The target was a PIN domain-containing protein from Natrialbaceae: MVLLDSTFLIDLFDEDDDAIAALETFDWRDASVSLITVTEVRRGLPEEKIEEFDSILREVGVVQYTIDEGHCALQEHKRLTEDKKSVDNLDLMVAATAIVADEPILTREPETYEPTQAQTQSY

The starting nanobody, numbered sequentially along its chain, was: EVQLVESGGGLVQAGGSLGLSCSASGLTVEDDIMGWYRQAPGKQREFVARIKRSGKLYYADTVKGRFTISRDNAKNTVYLQMNSLKPEDTAVYYCSSLDKYFRLYWGQGTLVTVSS

Backbone model:
């Protein structure tokens, strides 16, 4: 099971060869996406791509952002602040989603999550 | 129902040439990202060539300059022309389709054996 982030989905819509190759290694039923990522990607898509994205959402598990994720994000923020580190708020929320779900993040930019406790896989 | 049917596999001598075809039904090859993959005995399936919706081509480094992917939209068929074949090209070759909804389809494969 993997959590797909916005970098992966954007690269896939751009027909990036590494993203296509990664997609061919898993079943959509074994993939999930944070509700944060859904909002971010959909907001940035051209209208002709929205139907394609909505079709993906019918295949993958959409993970809600609940109080559990919020609690996890707060604990991660506190830990990072004590270490004098920072992660962008949306990225922290995605990391918290991955931690709660116990799933690695499939991402082009594993360095984004490196300060957090989230596990990553690059493509 | 989507169906991909590979043909053209067989036995060929090293240095020879072979053309593979992939006939598609239930999809339009022009609208999809079409590809060829291969799996040698005891190995993982590996990428060979891809033709994107735009017509842009992408090849694995191991086949670049020897293999050519193409499509015929009127026949709804994708081709893989393989030249300068080597024994290490021996594998089952699979056609693939990635549709606009990013659903992945595979053919049954066609065996290519390259003898020295």

All structures and changes in binding described here were computed, and none was measured in the laboratory.

Tyr58Thr/Phe102Trp was a predicted gain for binding and became the parent sequence. In the binder's CDR2 loop, Tyr58 had simply rested against target Asp17, whereas the shorter threonine also hydrogen-bonded to it. In CDR3, tryptophan kept phenylalanine's place among the target's hydrophobic Leu12, Phe13, Leu23, Trp28 and Ile56, retained a backbone hydrogen bond to Trp28, and added a hydrogen bond to target Glu52. Each mutation supplied a polar contact without sacrificing packing, so either could have helped.

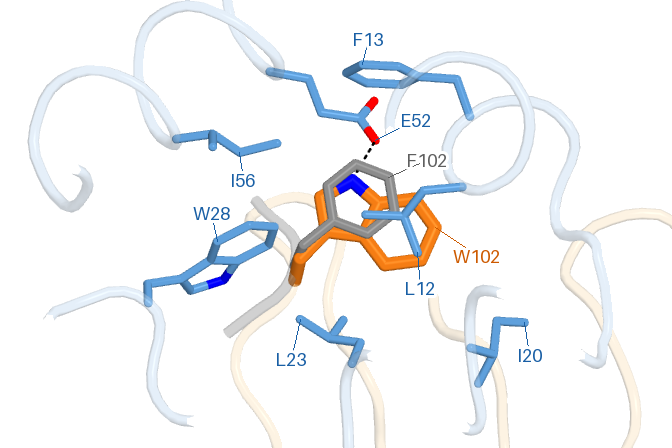
Phe102Trp is shown with the old side chain gray, the new one orange, and target residues, including Phe13, Trp28 and Glu52, blue. Only one of the repeated predictions is pictured each time, with dashes for its possible hydrogen bonds; a bond that most other predictions lack is treated as absent in the text.

For Ser54Asn/Tyr101Arg, the computed call was no difference, and the parent sequence stood. Binder Ser54 had only grazed target Glu15, and asparagine found no lasting partner. Arginine at 101 lay against target Ser55 as tyrosine had, suggesting that this contact did not require an aromatic ring.

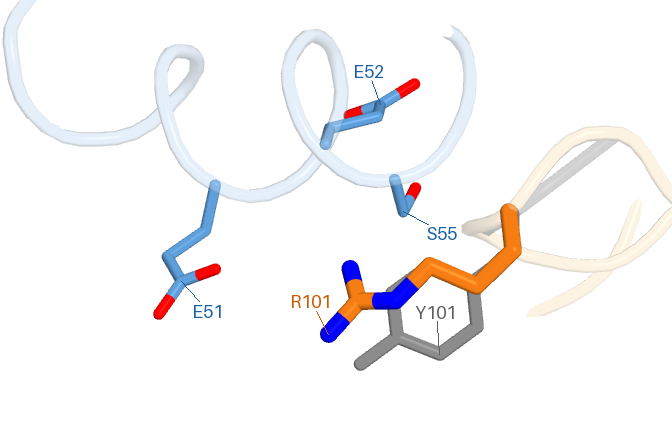
Tyr101Arg is shown beside target Glu51, Glu52 and Ser55.

Versus the parent sequence, Ile33Phe/Arg53Gly was predicted to bind far worse. Phenylalanine in CDR1 still touched target Glu15 and Ile20, but glycine gave up Arg53's salt bridges to target Glu15 and Glu52. Binder Lys52 also lost its packing against Glu15, and binder Leu98 against Ile20, although binder Lys56 gained a salt bridge to target Asp17. The larger ring may have displaced its neighbours, or glycine may have loosened the loop.

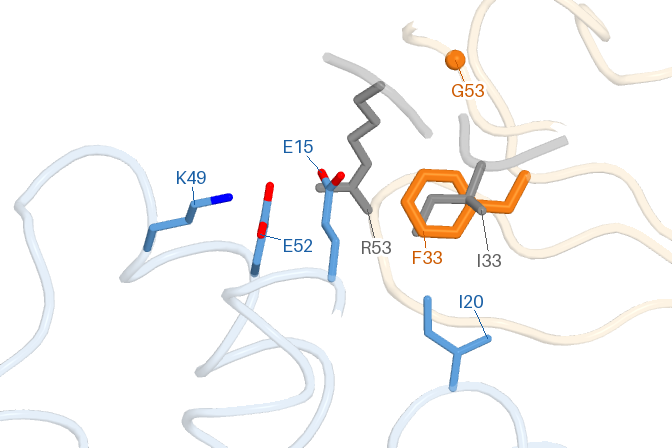
Ile33Phe/Arg53Gly is shown with target Glu15, Ile20, Lys49 and Glu52.

Variant Ile33Pro/Leu98Tyr, modelled against the target, showed a loss in affinity. Binder Ile33 had covered target Glu15 and Ile20, while proline only brushed Glu15. Tyrosine preserved Leu98's contacts with target Ile20 and Leu23 and added a hydrogen bond to the Ile20 backbone. Elsewhere, binder Arg53 lost its salt bridge to Glu15, and binder Leu104 left target Glu24. These losses apparently outweighed the new hydrogen bonding.

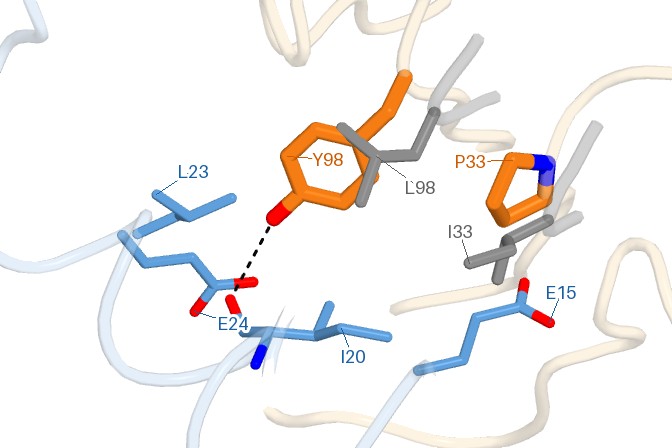
Ile33Pro/Leu98Tyr is shown with target Glu15, Ile20, Leu23 and Glu24.

The prediction for Lys100Arg/Trp102Phe was affinity-neutral, and neither mutation was kept. Both basic residues at 100 merely skimmed target Glu52. Phenylalanine occupied the same hydrophobic patch as tryptophan but lacked the hydrogen bonds to target Trp28 and Glu52, which suggested that aromatic packing mattered more than those bonds in this setting.

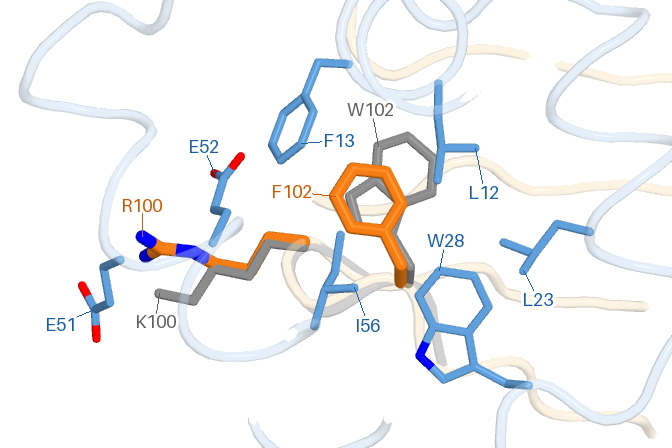
Lys100Arg/Trp102Phe is shown with target residues including Phe13, Trp28, Glu52 and Ile56.

With Arg53Ser/Tyr101Phe, the nanobody was expected to bind the target as before, so the parent sequence was unchanged. Serine replaced arginine's salt bridges with a hydrogen bond to target Glu15 and removed a positive charge from the vicinity of target Lys49, effects that may have balanced. Phenylalanine at 101 kept the contact with target Ser55 and also met target Glu52.

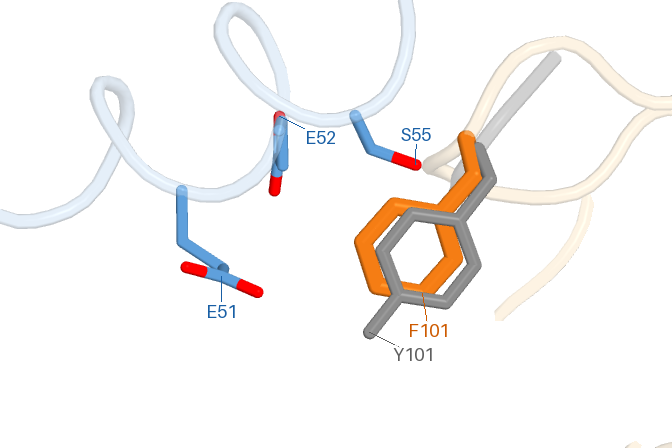
Tyr101Phe is shown beside target Glu51, Glu52 and Ser55.

Tyr101Pro/Leu104Arg was a computed loss for binding. Proline abandoned target Ser55 and made only glancing contact with target Trp28 and Ile56. Arginine at 104 formed no salt bridge with target Glu24, against which leucine had rested, and instead hydrogen-bonded to the backbone of target Ile20. Lost packing at either site, or proline's constraint on CDR3, could have been responsible.

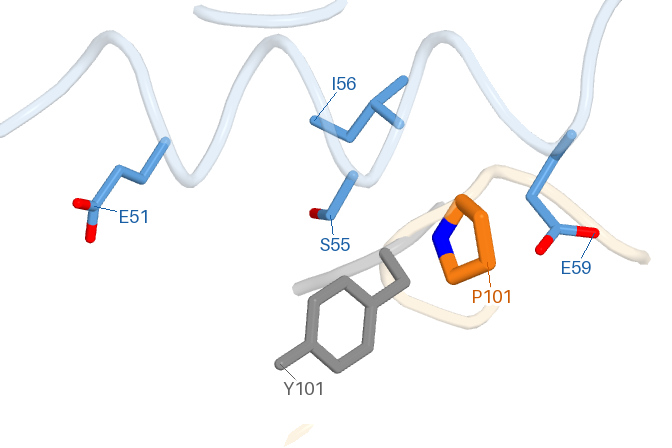
Tyr101Pro is shown with target Glu51, Ser55, Ile56 and Glu59.

For Lys52Arg/Arg53Tyr, the call was much weaker predicted binding. Arginine at 52 retained lysine's hydrogen bond to the backbone of target Glu15 and its salt bridge to target Asp17, but no longer nestled against Glu15. Tyrosine at 53 scarcely reached Glu15 and could form no salt bridges. Since an earlier variant had tolerated losing Arg53's bridges, a poorer fit around Glu15 seemed a likelier explanation than charge alone.

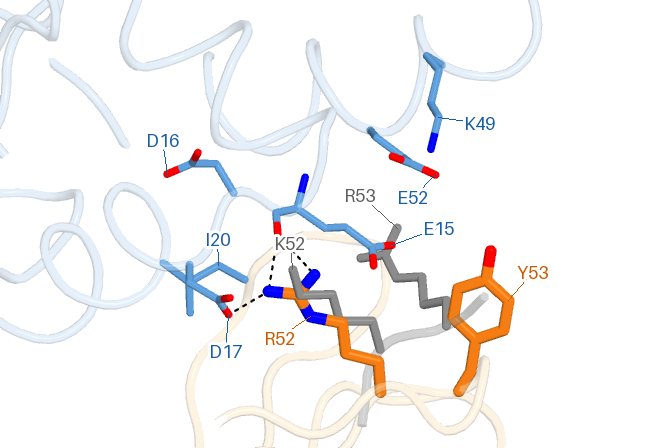
Lys52Arg/Arg53Tyr is shown with target residues including Glu15, Asp17, Lys49 and Glu52.

Compared with the parent sequence, Lys100Arg/Tyr101Arg was predicted to bind equally well and was not adopted. Binder residue 100 remained at the fringe of target Glu52, and residue 101 stayed against target Ser55. The added positive charge found no salt bridge, despite the acidic surface nearby.

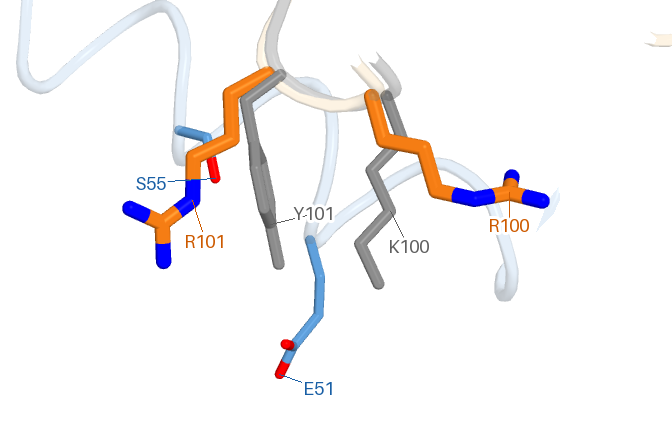
Lys100Arg/Tyr101Arg is shown beside target Glu51 and Ser55.

Variant Arg53Ser/Leu98Ile, assessed against the target, gave a predicted gain in affinity and became the parent sequence. Serine again hydrogen-bonded to target Glu15 and removed the like-charge approach to target Lys49. Isoleucine kept leucine's contact with target Leu23 but lost that with Ile20. Arg53Ser had been part of a neutral pair before, so the β-branched residue at 98 may have contributed, although its contacts did not explain the gain.

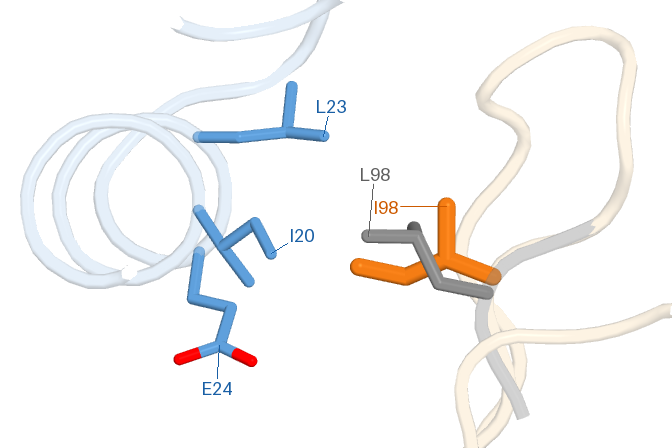
Leu98Ile is shown with target Ile20, Leu23 and Glu24.

Arg50Gly/Lys100Arg was annotated as affinity-reducing in the prediction. Binder Arg50 had lain across target Ile20 while forming salt bridges to target Asp17 and Glu24. Glycine erased all of this, and binder Thr58 also lost its hold on Asp17. Arginine at 100 now paired with target Glu52, but this and other new CDR3 contacts apparently could not compensate for the losses in CDR2.

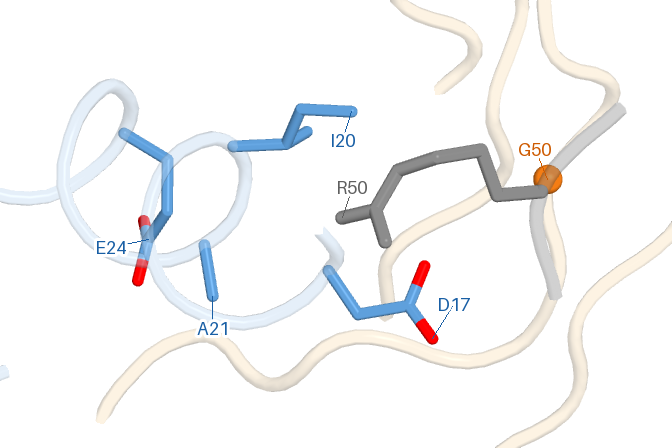
Arg50Gly is shown with target Asp17, Ile20, Ala21 and Glu24.

Carrying Ser53Thr/Ile98Tyr, the binder was predicted to engage the target about as readily as before, and the parent sequence was retained. Threonine kept the hydrogen bond to target Glu15, adding packing and a backbone hydrogen bond, while tyrosine reached target Ile20 as well as Leu23. However, binder Ile33 parted from Ile20 and binder Leu104 from target Glu24. Contacts seemed to have been redistributed with little net benefit.

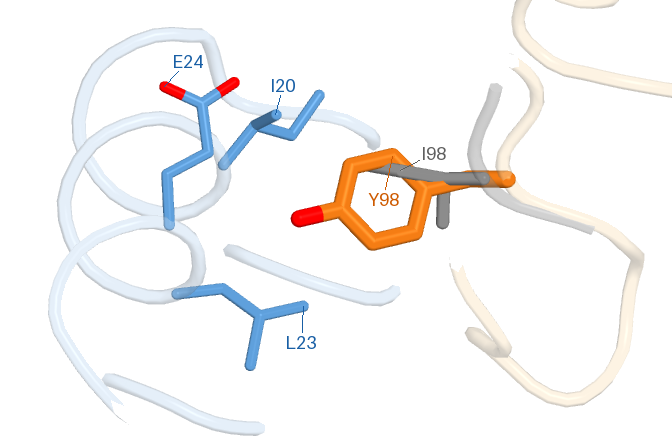
Ile98Tyr is shown with target Ile20, Leu23 and Glu24.

Ser53Arg/Trp102Phe was a loss for modelled binding. Arginine regained a salt bridge to target Glu15. Phenylalanine kept the backbone hydrogen bond to target Trp28 and touched target Leu23, but no longer packed against Trp28. Both residues had been tolerated in other combinations, so the preference for serine and tryptophan appeared to depend on context.

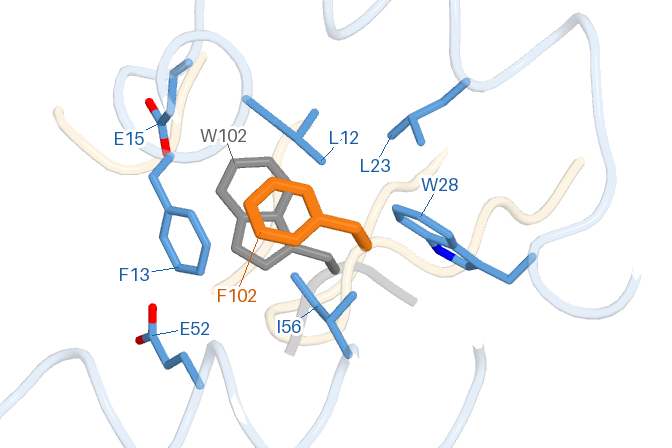
Trp102Phe is shown with target residues including Leu12, Phe13, Leu23, Trp28 and Ile56.

Relative to the parent sequence, Arg50Lys/Thr58Ser was computed to bind far worse. Lysine maintained contact with target Asp17 and Ile20 but lost the salt bridge to target Glu24. Serine preserved the hydrogen bond to Asp17 without threonine's packing. Conserving the charge and the hydroxyl was thus insufficient, perhaps because arginine's broad guanidinium group could span separate carboxylates and threonine's methyl group tightened the fit.

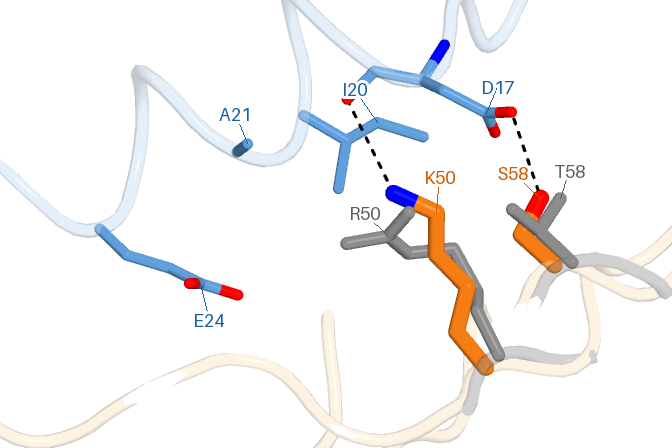
Arg50Lys/Thr58Ser is shown with target Asp17, Ile20, Ala21 and Glu24.

Variant Arg50His/Thr58Asp, modelled with the target, suffered a large loss in affinity. Histidine still touched target Ile20 but formed neither of arginine's salt bridges. Aspartate replaced a hydrogen bond to target Asp17 with a neighbouring negative charge, and binder Ser53 lost its bond to target Glu15. The pair probably both removed attraction and introduced repulsion at this acidic patch.

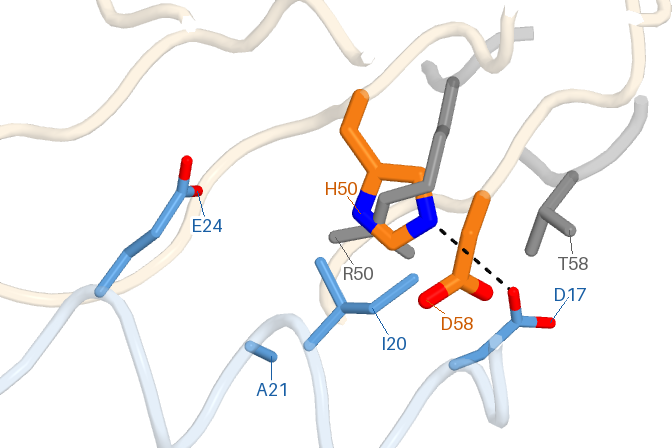
Arg50His/Thr58Asp is shown with target Asp17, Ile20, Ala21 and Glu24.

The prediction for Ser53Lys/Thr58Tyr was affinity-reducing. Lysine leaned on target Glu15 without forming a salt bridge, and tyrosine leaned on target Asp17, each losing its predecessor's hydrogen bond. Binder Ile33 also lost contact with target Ile20. The result was consistent with short hydroxyl-bearing side chains being better placed to meet these carboxylates.

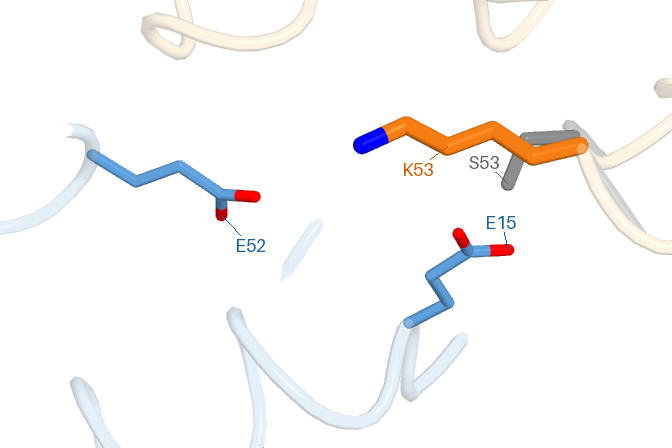
Ser53Lys is shown beside target Glu15 and Glu52.

With Lys52Arg/Ile98Val, the nanobody was expected to bind the target less readily. Arginine added a salt bridge to target Glu15 at the cost of packing there, while valine still touched target Leu23. Elsewhere, target Glu24 lost its hydrogen bond with binder Tyr37 and its salt bridge with binder Arg50, and Glu15 lost its bond with binder Ser53. Disruption of this wider polar network may have outweighed the new ion pair.

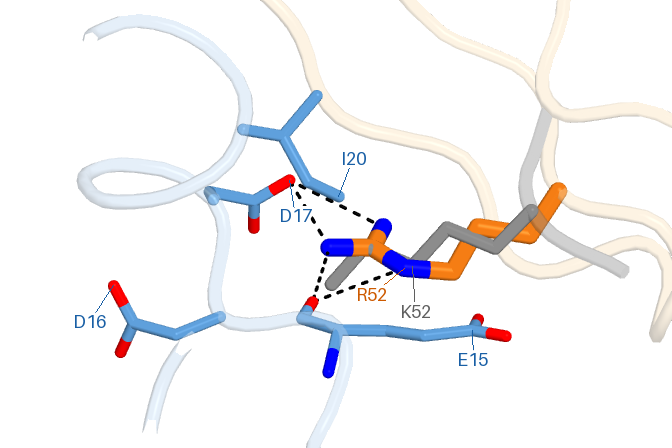
Lys52Arg is shown with target Glu15, Asp16, Asp17 and Ile20.

Asp32Ser/Lys100Arg was a predicted gain for binding and became the parent sequence. Arginine turned lysine's marginal contact with target Glu52 into a salt bridge, and binder Tyr101 settled against the same glutamate. Neither residue at 32 made steady contact with the target. Earlier variants containing Lys100Arg had brought no gain, so removing a negative charge from a binder facing an acidic surface may also have mattered.

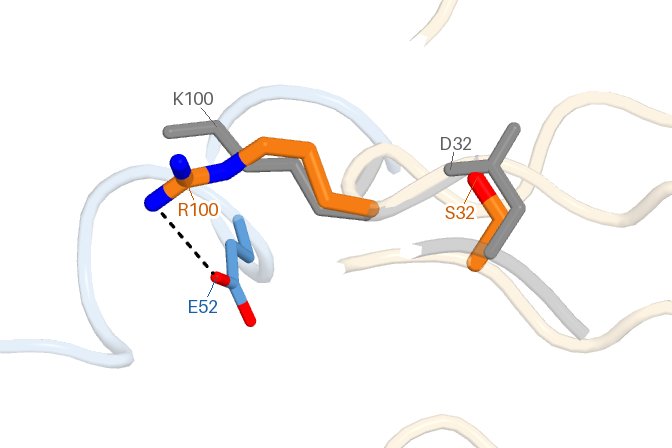
Asp32Ser/Lys100Arg is shown with target Glu52.

Against this parent sequence, Lys52Arg/Leu104Trp was predicted to bind far worse. Arginine reproduced lysine's contacts with target Glu15 and Asp17, and tryptophan touched target Leu23 as well as Glu24. Binder Tyr101 lost contact with target Glu51, but the contacts offered little explanation for so large a decline. Every variant containing Lys52Arg had fared poorly, which cast suspicion on that mutation, though it was never tested alone.

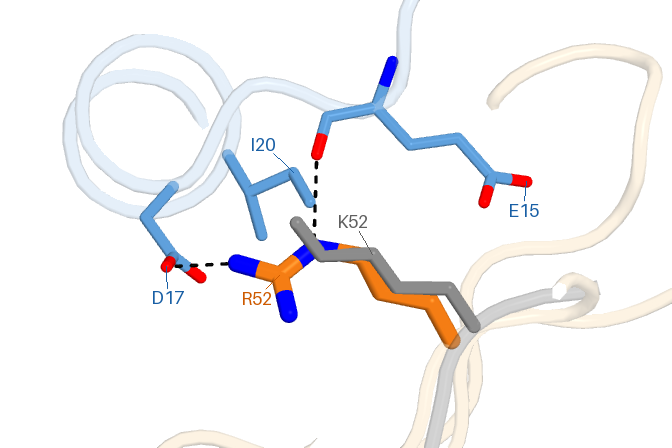
Lys52Arg is shown with target Glu15, Asp17 and Ile20.

The best design overall carried Asp32Ser/Arg53Ser/Tyr58Thr/Leu98Ile/Lys100Arg/Phe102Trp. It was predicted to bind far better than the starting nanobody, with a confidently modelled interface, and its sequence was: EVQLVESGGGLVQAGGSLGLSCSASGLTVEDSIMGWYRQAPGKQREFVARIKSSGKLTYADTVKGRFTISRDNAKNTVYLQMNSLKPEDTAVYYCSSIDRYWRLYWGQGTLVTVSS

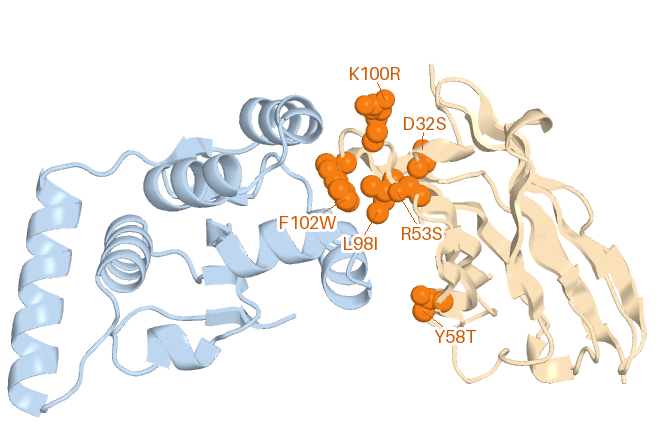
The final complex is shown with the target pale blue, the binder pale orange, and side chains that differ from the start as orange spheres.

Taken together, the predictions favored a binder that met the target's acidic residues with well-fitted polar groups and its hydrophobic patch with an aromatic ring. Around target Glu15 and Asp17, they favored arginine at binder position 50, lysine at 52, and small hydroxyl-bearing residues, serine at 53 and threonine at 58. Tryptophan at 102 occupied the patch formed by target Leu12, Phe13, Trp28 and Ile56, where phenylalanine sufficed only in some combinations. Binder Ile33, Ile98 and Leu104 supplied aliphatic packing along the target helix bearing Ile20, Leu23 and Glu24, and framework Tyr37 hydrogen-bonded to Glu24. Arginine at 100, accompanied by serine at 32, paired with target Glu52, while position 101 accepted tyrosine, phenylalanine or arginine.

Because mutations came in pairs, the features to avoid were inferred from combinations. The predictions disfavored variants that replaced binder Arg50, Lys52, Ile33 or Leu104, put an acid at 58 beside target Asp17, or introduced glycine or proline at contacting loop positions. Even exchanges between lysine and arginine at 50 and 52 accompanied predicted losses, suggesting that this surface called for a matching side-chain shape as well as a complementary charge.